# Tuning a minibinder against a four helix bundle

The starting design is a 68-residue minibinder whose four helices and connecting loops lie against the helices of its target, a four helix bundle protein from an Acidobacteriota bacterium.

Target sequence: MSGKYEDLKVWQKAFQLTLLVYKETQCFPRHEMYGLTNQLRRAAVSIPSNIAEGKGKTSDRDFAVFLCHSRASLHELETQSLIAEQLGYWQGTAAAAVKSLTAKTGKMLNGLISAMRPDRAERKPLKAVG

Starting design: MSLAQEALQDFLKDAEARGLTRLAERVRKGLNNPKKVKAFEKFLNAGYDTVDDALDAAEDVLKVFAKQ

Folding the sequences together gives this model.
């Protein structure tokens, strides 16, 4: 069921991204604790969790569904990160580090999701048979 | 409760909600291991001059978390 998701590079990057989000949201204003800070942290936690949940499924098609959920959470994080920058909460190295890991994680998610699609034209089952 | 403990607790709650029993057990063991919590705290409190240094530090925390 679970297990081998720790070996996935995309899970490792998503985990590291989550740590970085917690680190870099510490300096957000206190009035954001139940607003933007909470939203960023929840989106970040969902990314590795969806990957782990999908890896525990029995088919590549089901895995791909959870990888798409993880990508949606990453896009949510990305939007909220832009808002944080526009509000002046993030800048410099902090903003760049979050952007770098978001981009790396997104690239890996896209590649893995594409690998689950045997025929692009038909968009049929995302199962890959070994 | 420290930010490190809060982060690990959030991971634990999310893993439990999804029925990810192996991940939940690993996170719970980390939460109960003062050295692993301290490694998270160190990362959360550290300053880094470059993006690469921050990313390397995050990877090091993952390695500590994964160690039994």
């Amino acid at each position: 069921m679970s297990g081998k998701y720790e070996d996935l590079k995309v899970w490792q990057k998503a985990f590291q991204l989550t740590l970085l989000v917690y680190k870099e949201t510490q300096c957000f204003p206190r009035h954001e604790m139940y607003g933007l800070t909470n939203q960023l942290r929840r989106a970040a936690v969902s990314i590795p969790s969806n990957i782990a949940e999908g890896k525990g499924k029995t088919s590549d098609r089901d895995f791909a569904v959870f990888l798409c959920h993880s990508r949606a959470s990453l896009h949510e994080l990305e939007t909220q990160s832009l808002i944080a920058e526009q509000l002046g909460y993030w800048q410099g190295t902090a903003a760049a580090a979050v952007k770098s890991l978001t981009a790396k994680t997104g690239k890996m998610l896209n590649g893995l999701i594409s690998a689950m699609r045997p025929d692009r034209a038909e968009r049929k089952p995302l199962k890959a048979v070994g | 409760m420290s930010l490190a403990q809060e982060a690990l607790q959030d991971f634990l709650k999310d893993a439990e909600a999804r029925g990810l029993t192996r991940l939940a057990e690993r996170v719970r063991k980390g939460l109960n291991n003062p050295k692993k919590v301290k490694a998270f705290e160190k990362f959360l409190n550290a300053g880094y001059d470059t993006v690469d240094d921050a990313l390397d530090a995050a990877e090091d925390v993952l390695k500590v978390f994964a160690k039994q």

Binder helix 1 runs from the target's Gln26 and Tyr22 to Glu53, while helix 2 meets Tyr5 and Glu6. Helix 3 covers the target's Leu19 and Lys23, and helix 4 stretches from Ala96 to Trp11.

All structures and binding effects here come from computation rather than experiment. Each design is compared with the reference, the best design so far.

## p.Arg26Phe

Problem: In binder helix 2, Arg26 forms a salt bridge with target Glu6. What happens with phenylalanine?

Solution: Predicted affinity is far lower, and the binder cannot be placed reliably. A neutral ring cannot pair with a carboxylate, which probably explains the loss.

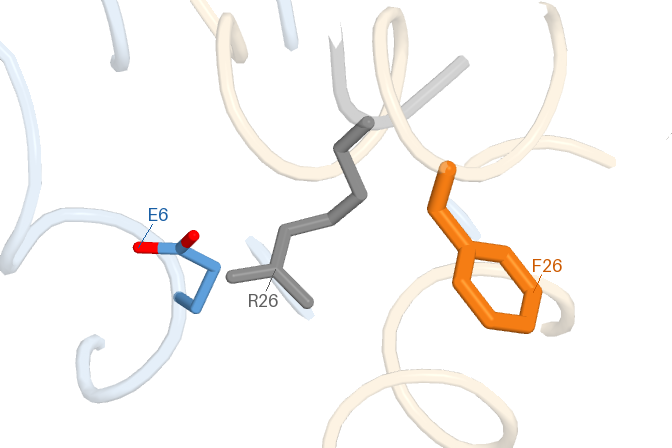
The p.Arg26Phe swap on the reference pose beside target Glu6, with the old side chain gray, the new one orange and the target blue. Throughout, dashed lines are the polar contacts of just the one model drawn; the text counts only contacts that most of the models share.

## p.Val51Pro

Problem: Val51, in binder helix 4, rests against target Ala96 and Ala97. How does proline fare?

Solution: The swap is expected to hurt badly, leaving no dependable pose. Proline may distort the start of the helix or fit the alanines poorly.

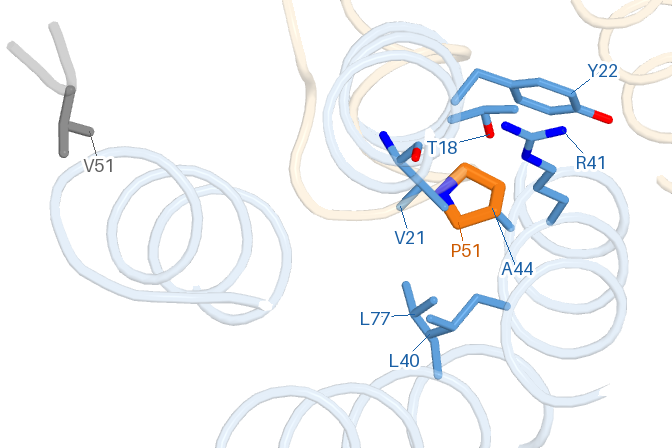
The p.Val51Pro swap on the reference pose, with target residues including Thr18, Tyr22 and Arg41.

## p.Arg18Lys

Problem: Arg18, in binder helix 1, touches target Ser49, hydrogen-bonds to Asn50 and pairs with Glu53. What does lysine do here?

Solution: It is predicted to destabilize the complex greatly, and placement becomes uncertain. The charge survives, so arginine's reach and branched hydrogen-bonding group seem to matter.

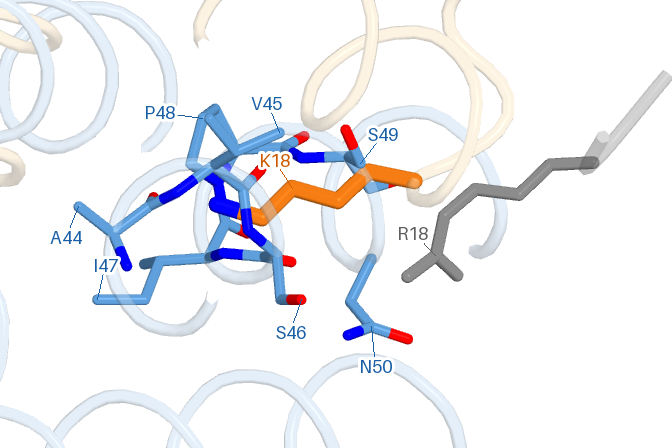
The p.Arg18Lys swap overlaid on the reference, near target Val45, Ser49 and Asn50.

## p.Gly47Ile

Problem: Binder loop residue Gly47 only grazes target Lys23. What follows from giving it an isoleucine side chain?

Solution: Predicted affinity is much lower, with no trustworthy arrangement. The turn may need backbone angles that glycine adopts easily and a branched residue resists.

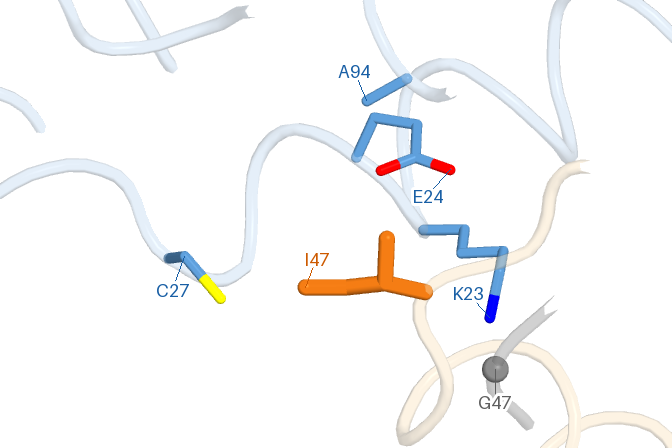
The p.Gly47Ile swap on the reference pose, near target Lys23, Glu24, Cys27 and Ala94.

## p.Ala46Tyr

Problem: In the same loop, the backbone of Ala46 hydrogen-bonds to target Lys23. How does tyrosine compare?

Solution: It is expected to hurt severely. No clear pose emerges, perhaps because the large ring displaces the loop that presents this backbone.

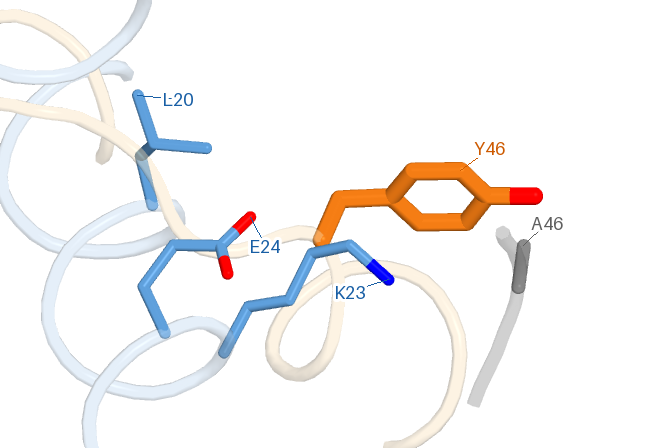
The p.Ala46Tyr swap overlaid on the reference, beside target Leu20, Lys23 and Glu24.

## p.Phe43Trp

Problem: Phe43, in binder helix 3, lies against target Leu19, Leu20 and Lys23, and its backbone hydrogen-bonds to Lys23. What does a larger aromatic do?

Solution: Tryptophan is predicted to destabilize the complex strongly, leaving the pose unresolved. Its fused rings may be too wide for this patch.

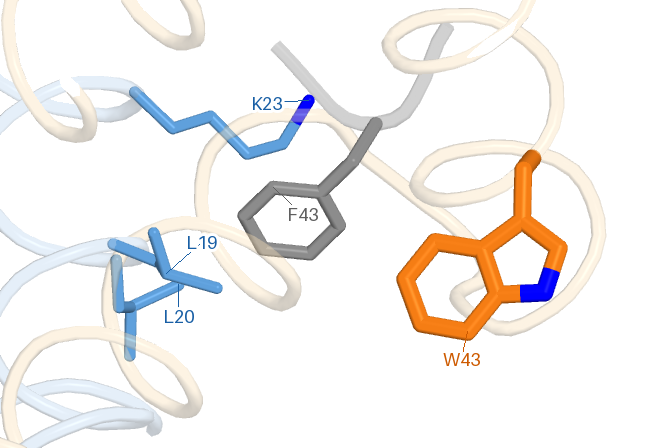
The p.Phe43Trp swap on the reference pose, with target Leu19, Leu20 and Lys23.

## p.Leu23Asn

Problem: The binder's Leu23, in helix 2, leans on target Tyr5 and makes a backbone hydrogen bond to it. What if it becomes asparagine?

Solution: Predicted affinity is far lower, without a reliable pose. A short polar amide probably covers the tyrosine ring less well than leucine does.

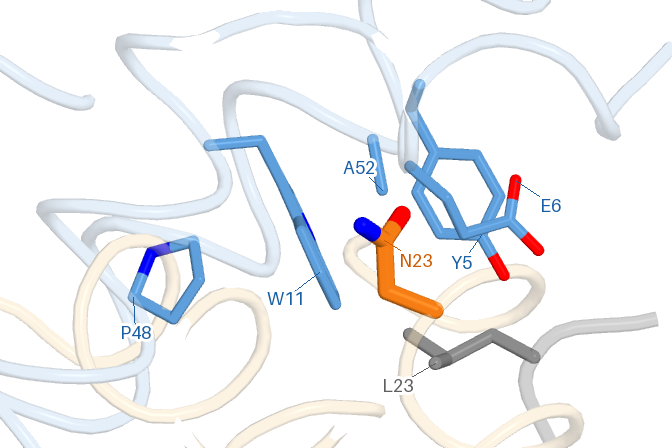
The p.Leu23Asn swap overlaid on the reference, near target Tyr5, Glu6 and Trp11.

## p.Leu23Arg

Problem: Arginine is long and positively charged. How does it fare in place of binder Leu23, against target Tyr5?

Solution: This swap is expected to hurt. The binder adopts a different pose, in which Arg23 finds no consistent partner. Losing leucine's nonpolar fit is a plausible cause.

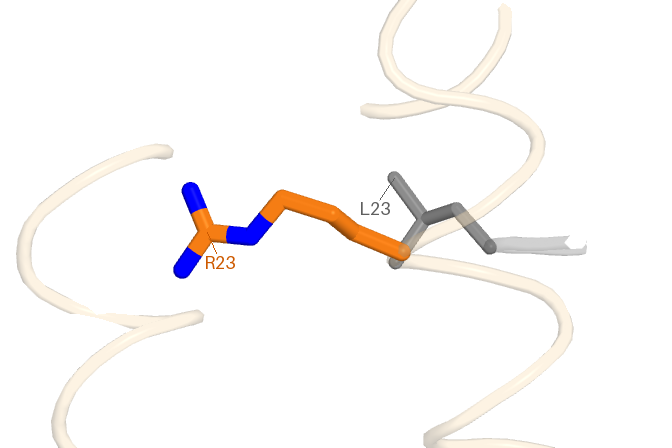
The p.Leu23Arg swap with the old binder laid onto the new pose, where no target residue is near enough to draw.

## p.Leu62Thr

Problem: Leu62, in binder helix 4, nestles among target Trp11, Gln12, Phe15 and Gln16. What does threonine change?

Solution: Predicted affinity is much lower, and the binder's position is uncertain. Smaller, more polar and less suited to helices, threonine likely leaves this partly aromatic site underfilled.

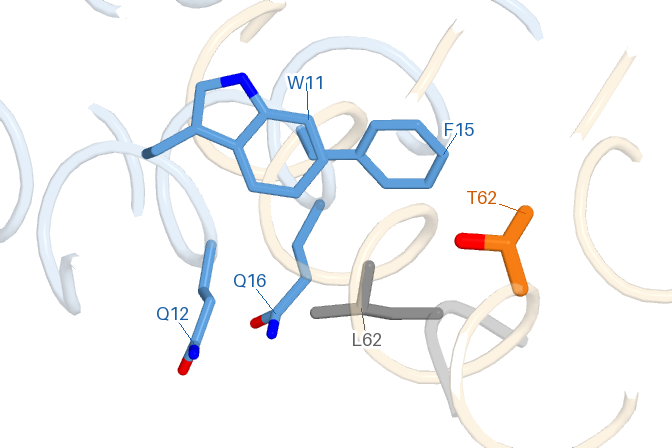
The p.Leu62Thr swap on the reference pose, among target Trp11, Gln12, Phe15 and Gln16.

## p.Asn45His

Problem: Asn45 ends binder helix 3 and just brushes target Lys23 and Gln26. What is the effect of histidine?

Solution: It is predicted to destabilize the complex greatly, with no credible pose. Such faint contacts do not explain this, though asparagine may support the turn out of the helix.

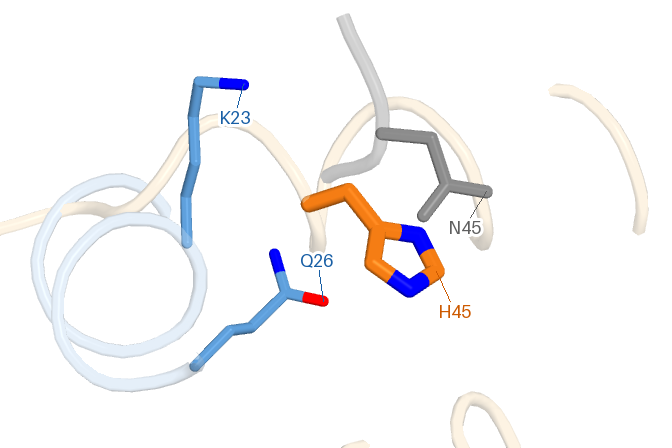
The p.Asn45His swap overlaid on the reference, beside target Lys23 and Gln26.

## p.Leu23Gln

Problem: Glutamine is neutral and longer than asparagine. How does it serve where binder Leu23 meets target Tyr5?

Solution: It is expected to hurt greatly, and no dependable placement results. All three polar replacements fall short, suggesting that this site prefers a hydrophobic side chain.

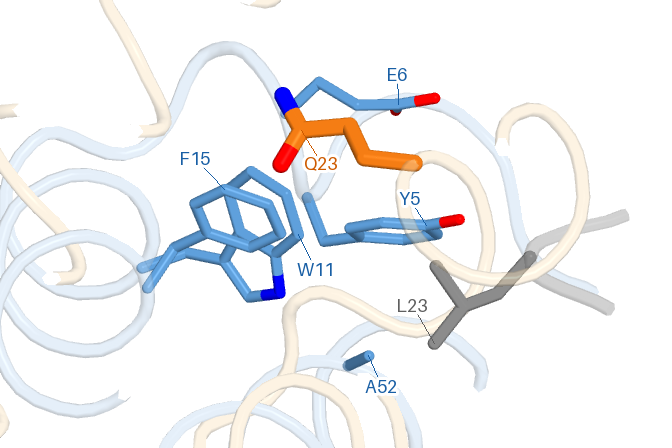
The p.Leu23Gln swap on the reference pose, near target Tyr5, Trp11 and Phe15.

## p.Phe43Tyr

Problem: Binder Phe43 covers target Leu19, Leu20 and Lys23. What does adding a hydroxyl to its ring do?

Solution: Predicted affinity is far lower, and the pose is unsettled. Together with the tryptophan result, this suggests little tolerance for extra bulk or polarity.

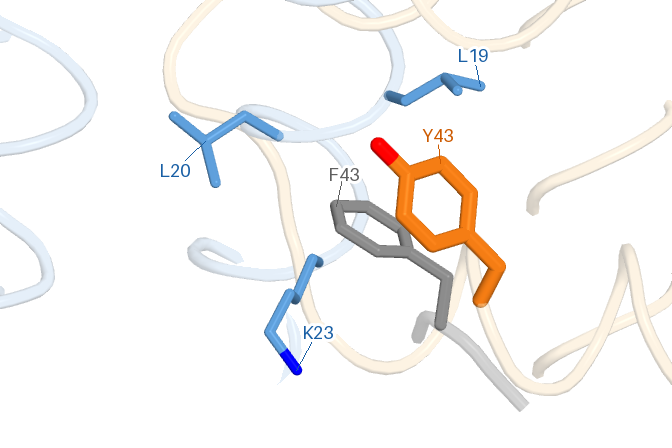
The p.Phe43Tyr swap overlaid on the reference, with target Leu19, Leu20 and Lys23.

## p.Leu20Met

Problem: The binder's own Leu20, in the loop after helix 1, contacts target Ala52 and Glu53. How does methionine compare?

Solution: Predicted affinity is lower. Met20 keeps those partners, but binder Leu23 loses its backbone hydrogen bond to target Tyr5. The more flexible side chain may brace this corner less well.

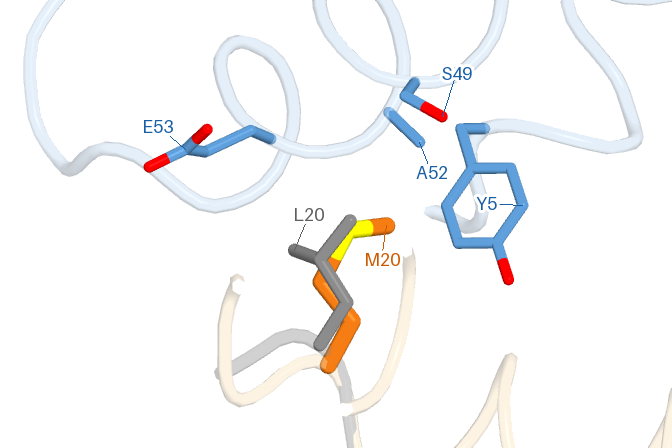
The p.Leu20Met swap among target Tyr5, Ser49, Ala52 and Glu53.

## p.Leu3Glu

Problem: Leu3, early in binder helix 1, sits against target Tyr22 and Gln26. What happens with glutamate?

Solution: The swap is predicted to destabilize the complex severely, leaving no reliable arrangement. A carboxylate is probably costly to shield from water beside the tyrosine ring.

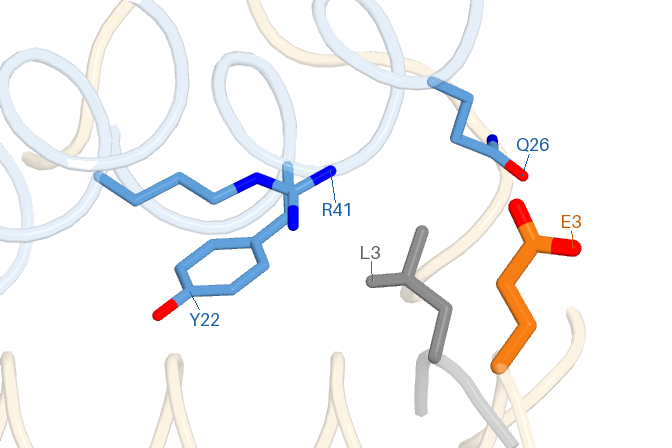
The p.Leu3Glu swap on the reference pose, near target Tyr22, Gln26 and Arg41.

## p.Leu44Tyr

Problem: Leu44, in binder helix 3, presses against target Tyr22 and Lys23, with backbone hydrogen bonds to Lys23 and Gln26. How does tyrosine fare?

Solution: It is expected to hurt badly, and the pose becomes doubtful. The longer, rigid side chain may push the backbone away from its partners.

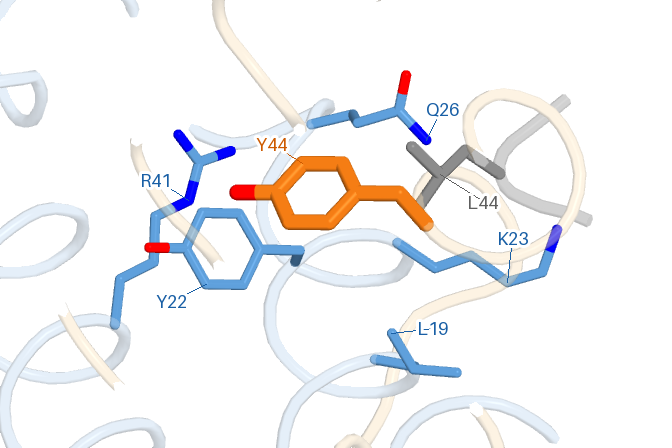
The p.Leu44Tyr swap overlaid on the reference, near target Tyr22, Lys23 and Gln26.

## p.Leu55Glu

Problem: Leu55, in binder helix 4, makes a hydrophobic contact with target Leu101. What happens with glutamate here?

Solution: Predicted affinity is higher, and this design replaces the start as the reference. Glu55 still touches target Leu101, adding a hydrogen bond to Ser100 and a salt bridge with Lys104. Elsewhere, binder Glu59 meets target Gln16, while binder Phe65 leaves target Phe15. Glutamate likely suits this site because its carbon stem preserves packing while its tip reaches polar partners.

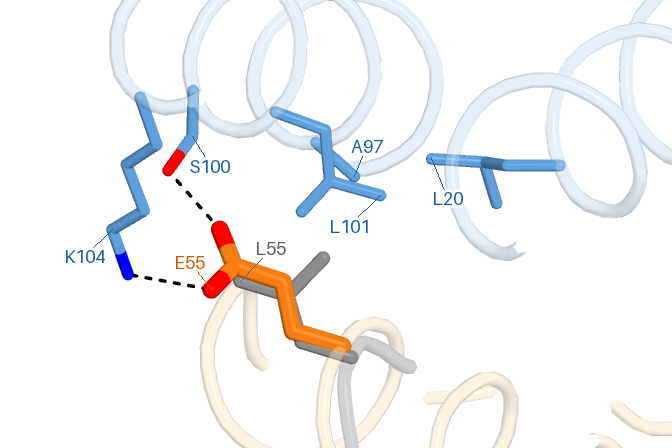
The p.Leu55Glu swap beside target Ser100, Leu101 and Lys104.

## p.Asp10Glu

Problem: Asp10, in binder helix 1, touches target Tyr22 and hydrogen-bonds to it. With Glu55 carried forward, what does lengthening Asp10 by one carbon do?

Solution: It is predicted to destabilize the complex. Glu10 touches Tyr22 without the hydrogen bond. Binder Leu20 gains contact with target Ser49, but the binder's Leu3 leaves Tyr22, its Phe11 leaves target Pro48, and its Arg18 loses the salt bridge to target Glu53. The extra length seems to shift the whole helix.

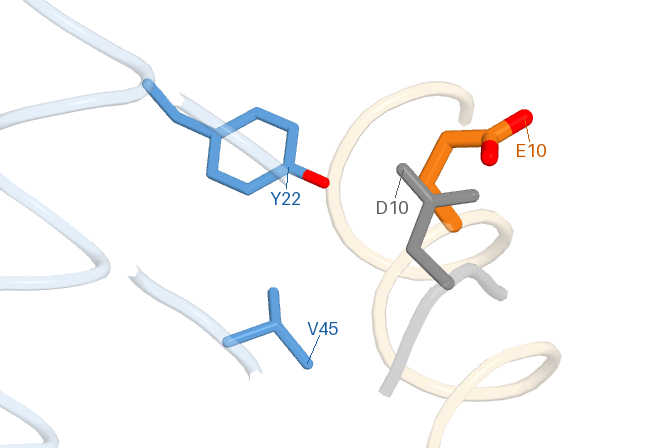
The p.Asp10Glu swap with target Tyr22 and Val45.

## p.Glu59Ile

Problem: Glu59, in binder helix 4, lies against target Gln16 in the reference. How does isoleucine compare?

Solution: Predicted affinity is far lower. Ile59 still touches Gln16, so the contacts do not explain the drop. Perhaps this position favors a polar or acidic residue.

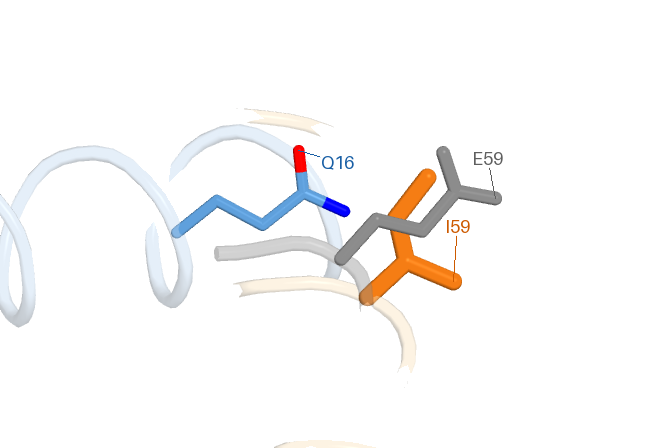
The p.Glu59Ile swap beside target Gln16.

## p.Arg22Glu

Problem: Arg22, in binder helix 2, only skims target Gly3 and Tyr5. What follows from reversing its charge?

Solution: The swap is expected to help, and it joins Glu55 in the reference. Glu22 merely brushes Tyr5, so direct contacts do not account for the gain. A better charge balance near the binder's Arg18 and Arg26 is one possibility.

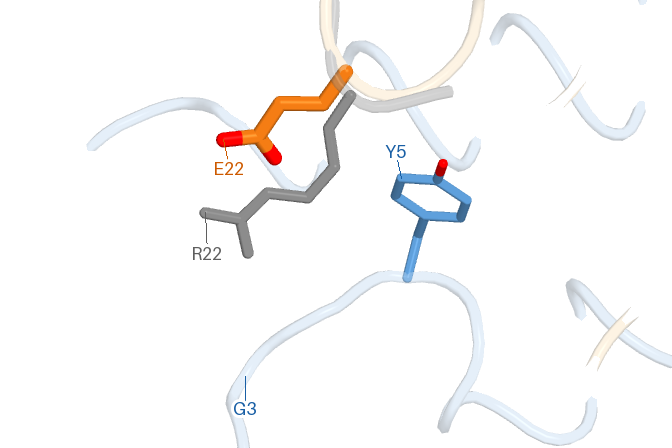
The p.Arg22Glu swap near target Gly3 and Tyr5.

## The final design

The best design overall carries p.Leu55Glu and p.Arg22Glu. Its predicted affinity is far higher than that of the start, and its interface is modelled with confidence.

Final sequence: MSLAQEALQDFLKDAEARGLTELAERVRKGLNNPKKVKAFEKFLNAGYDTVDDAEDAAEDVLKVFAKQ

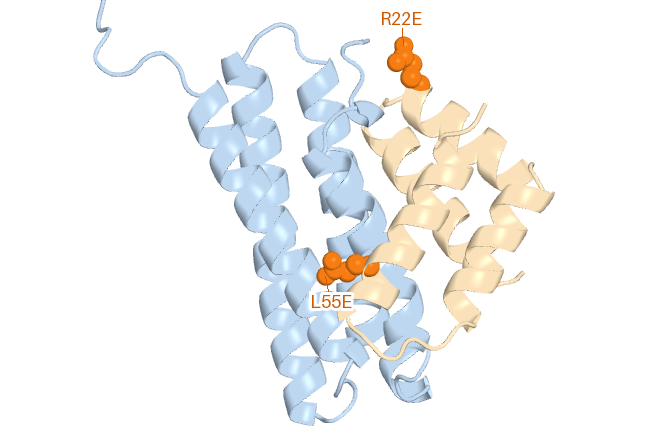
The whole final complex, with the target pale blue, the binder pale orange and the changed side chains, Glu22 and Glu55, as orange spheres.

## What this target wants

The predictions favor closely fitted nonpolar side chains on the binder: Phe43 against target Leu19 and Leu20, Leu3 and Leu44 against target Tyr22, Leu23 against target Tyr5, and Leu62 against target Trp11 and Phe15. Binder Leu20 and Val51 also outperform their replacements. The binder's Phe11, Phe40 and Val61 add packing, although no swap tests them.

Around this packing, the predictions favor charged side chains of the appropriate reach. Binder Asp10 serves target Tyr22, Arg18 serves target Asn50 and Glu53, Arg26 serves target Glu6, and Glu55 serves target Ser100 and Lys104. Glutamate is also preferred at binder positions 22 and 59, for less evident reasons.

The predictions disfavor enlarging binder Phe43 or Leu44, putting polar residues at positions 3, 23 or 62, and placing proline at 51. They also favor leaving the binder's Asn45, Ala46 and Gly47 intact where the chain turns past target Lys23. Even conservative swaps deserve caution, since lysine at 18, glutamate at 10 and methionine at 20 all lower predicted affinity.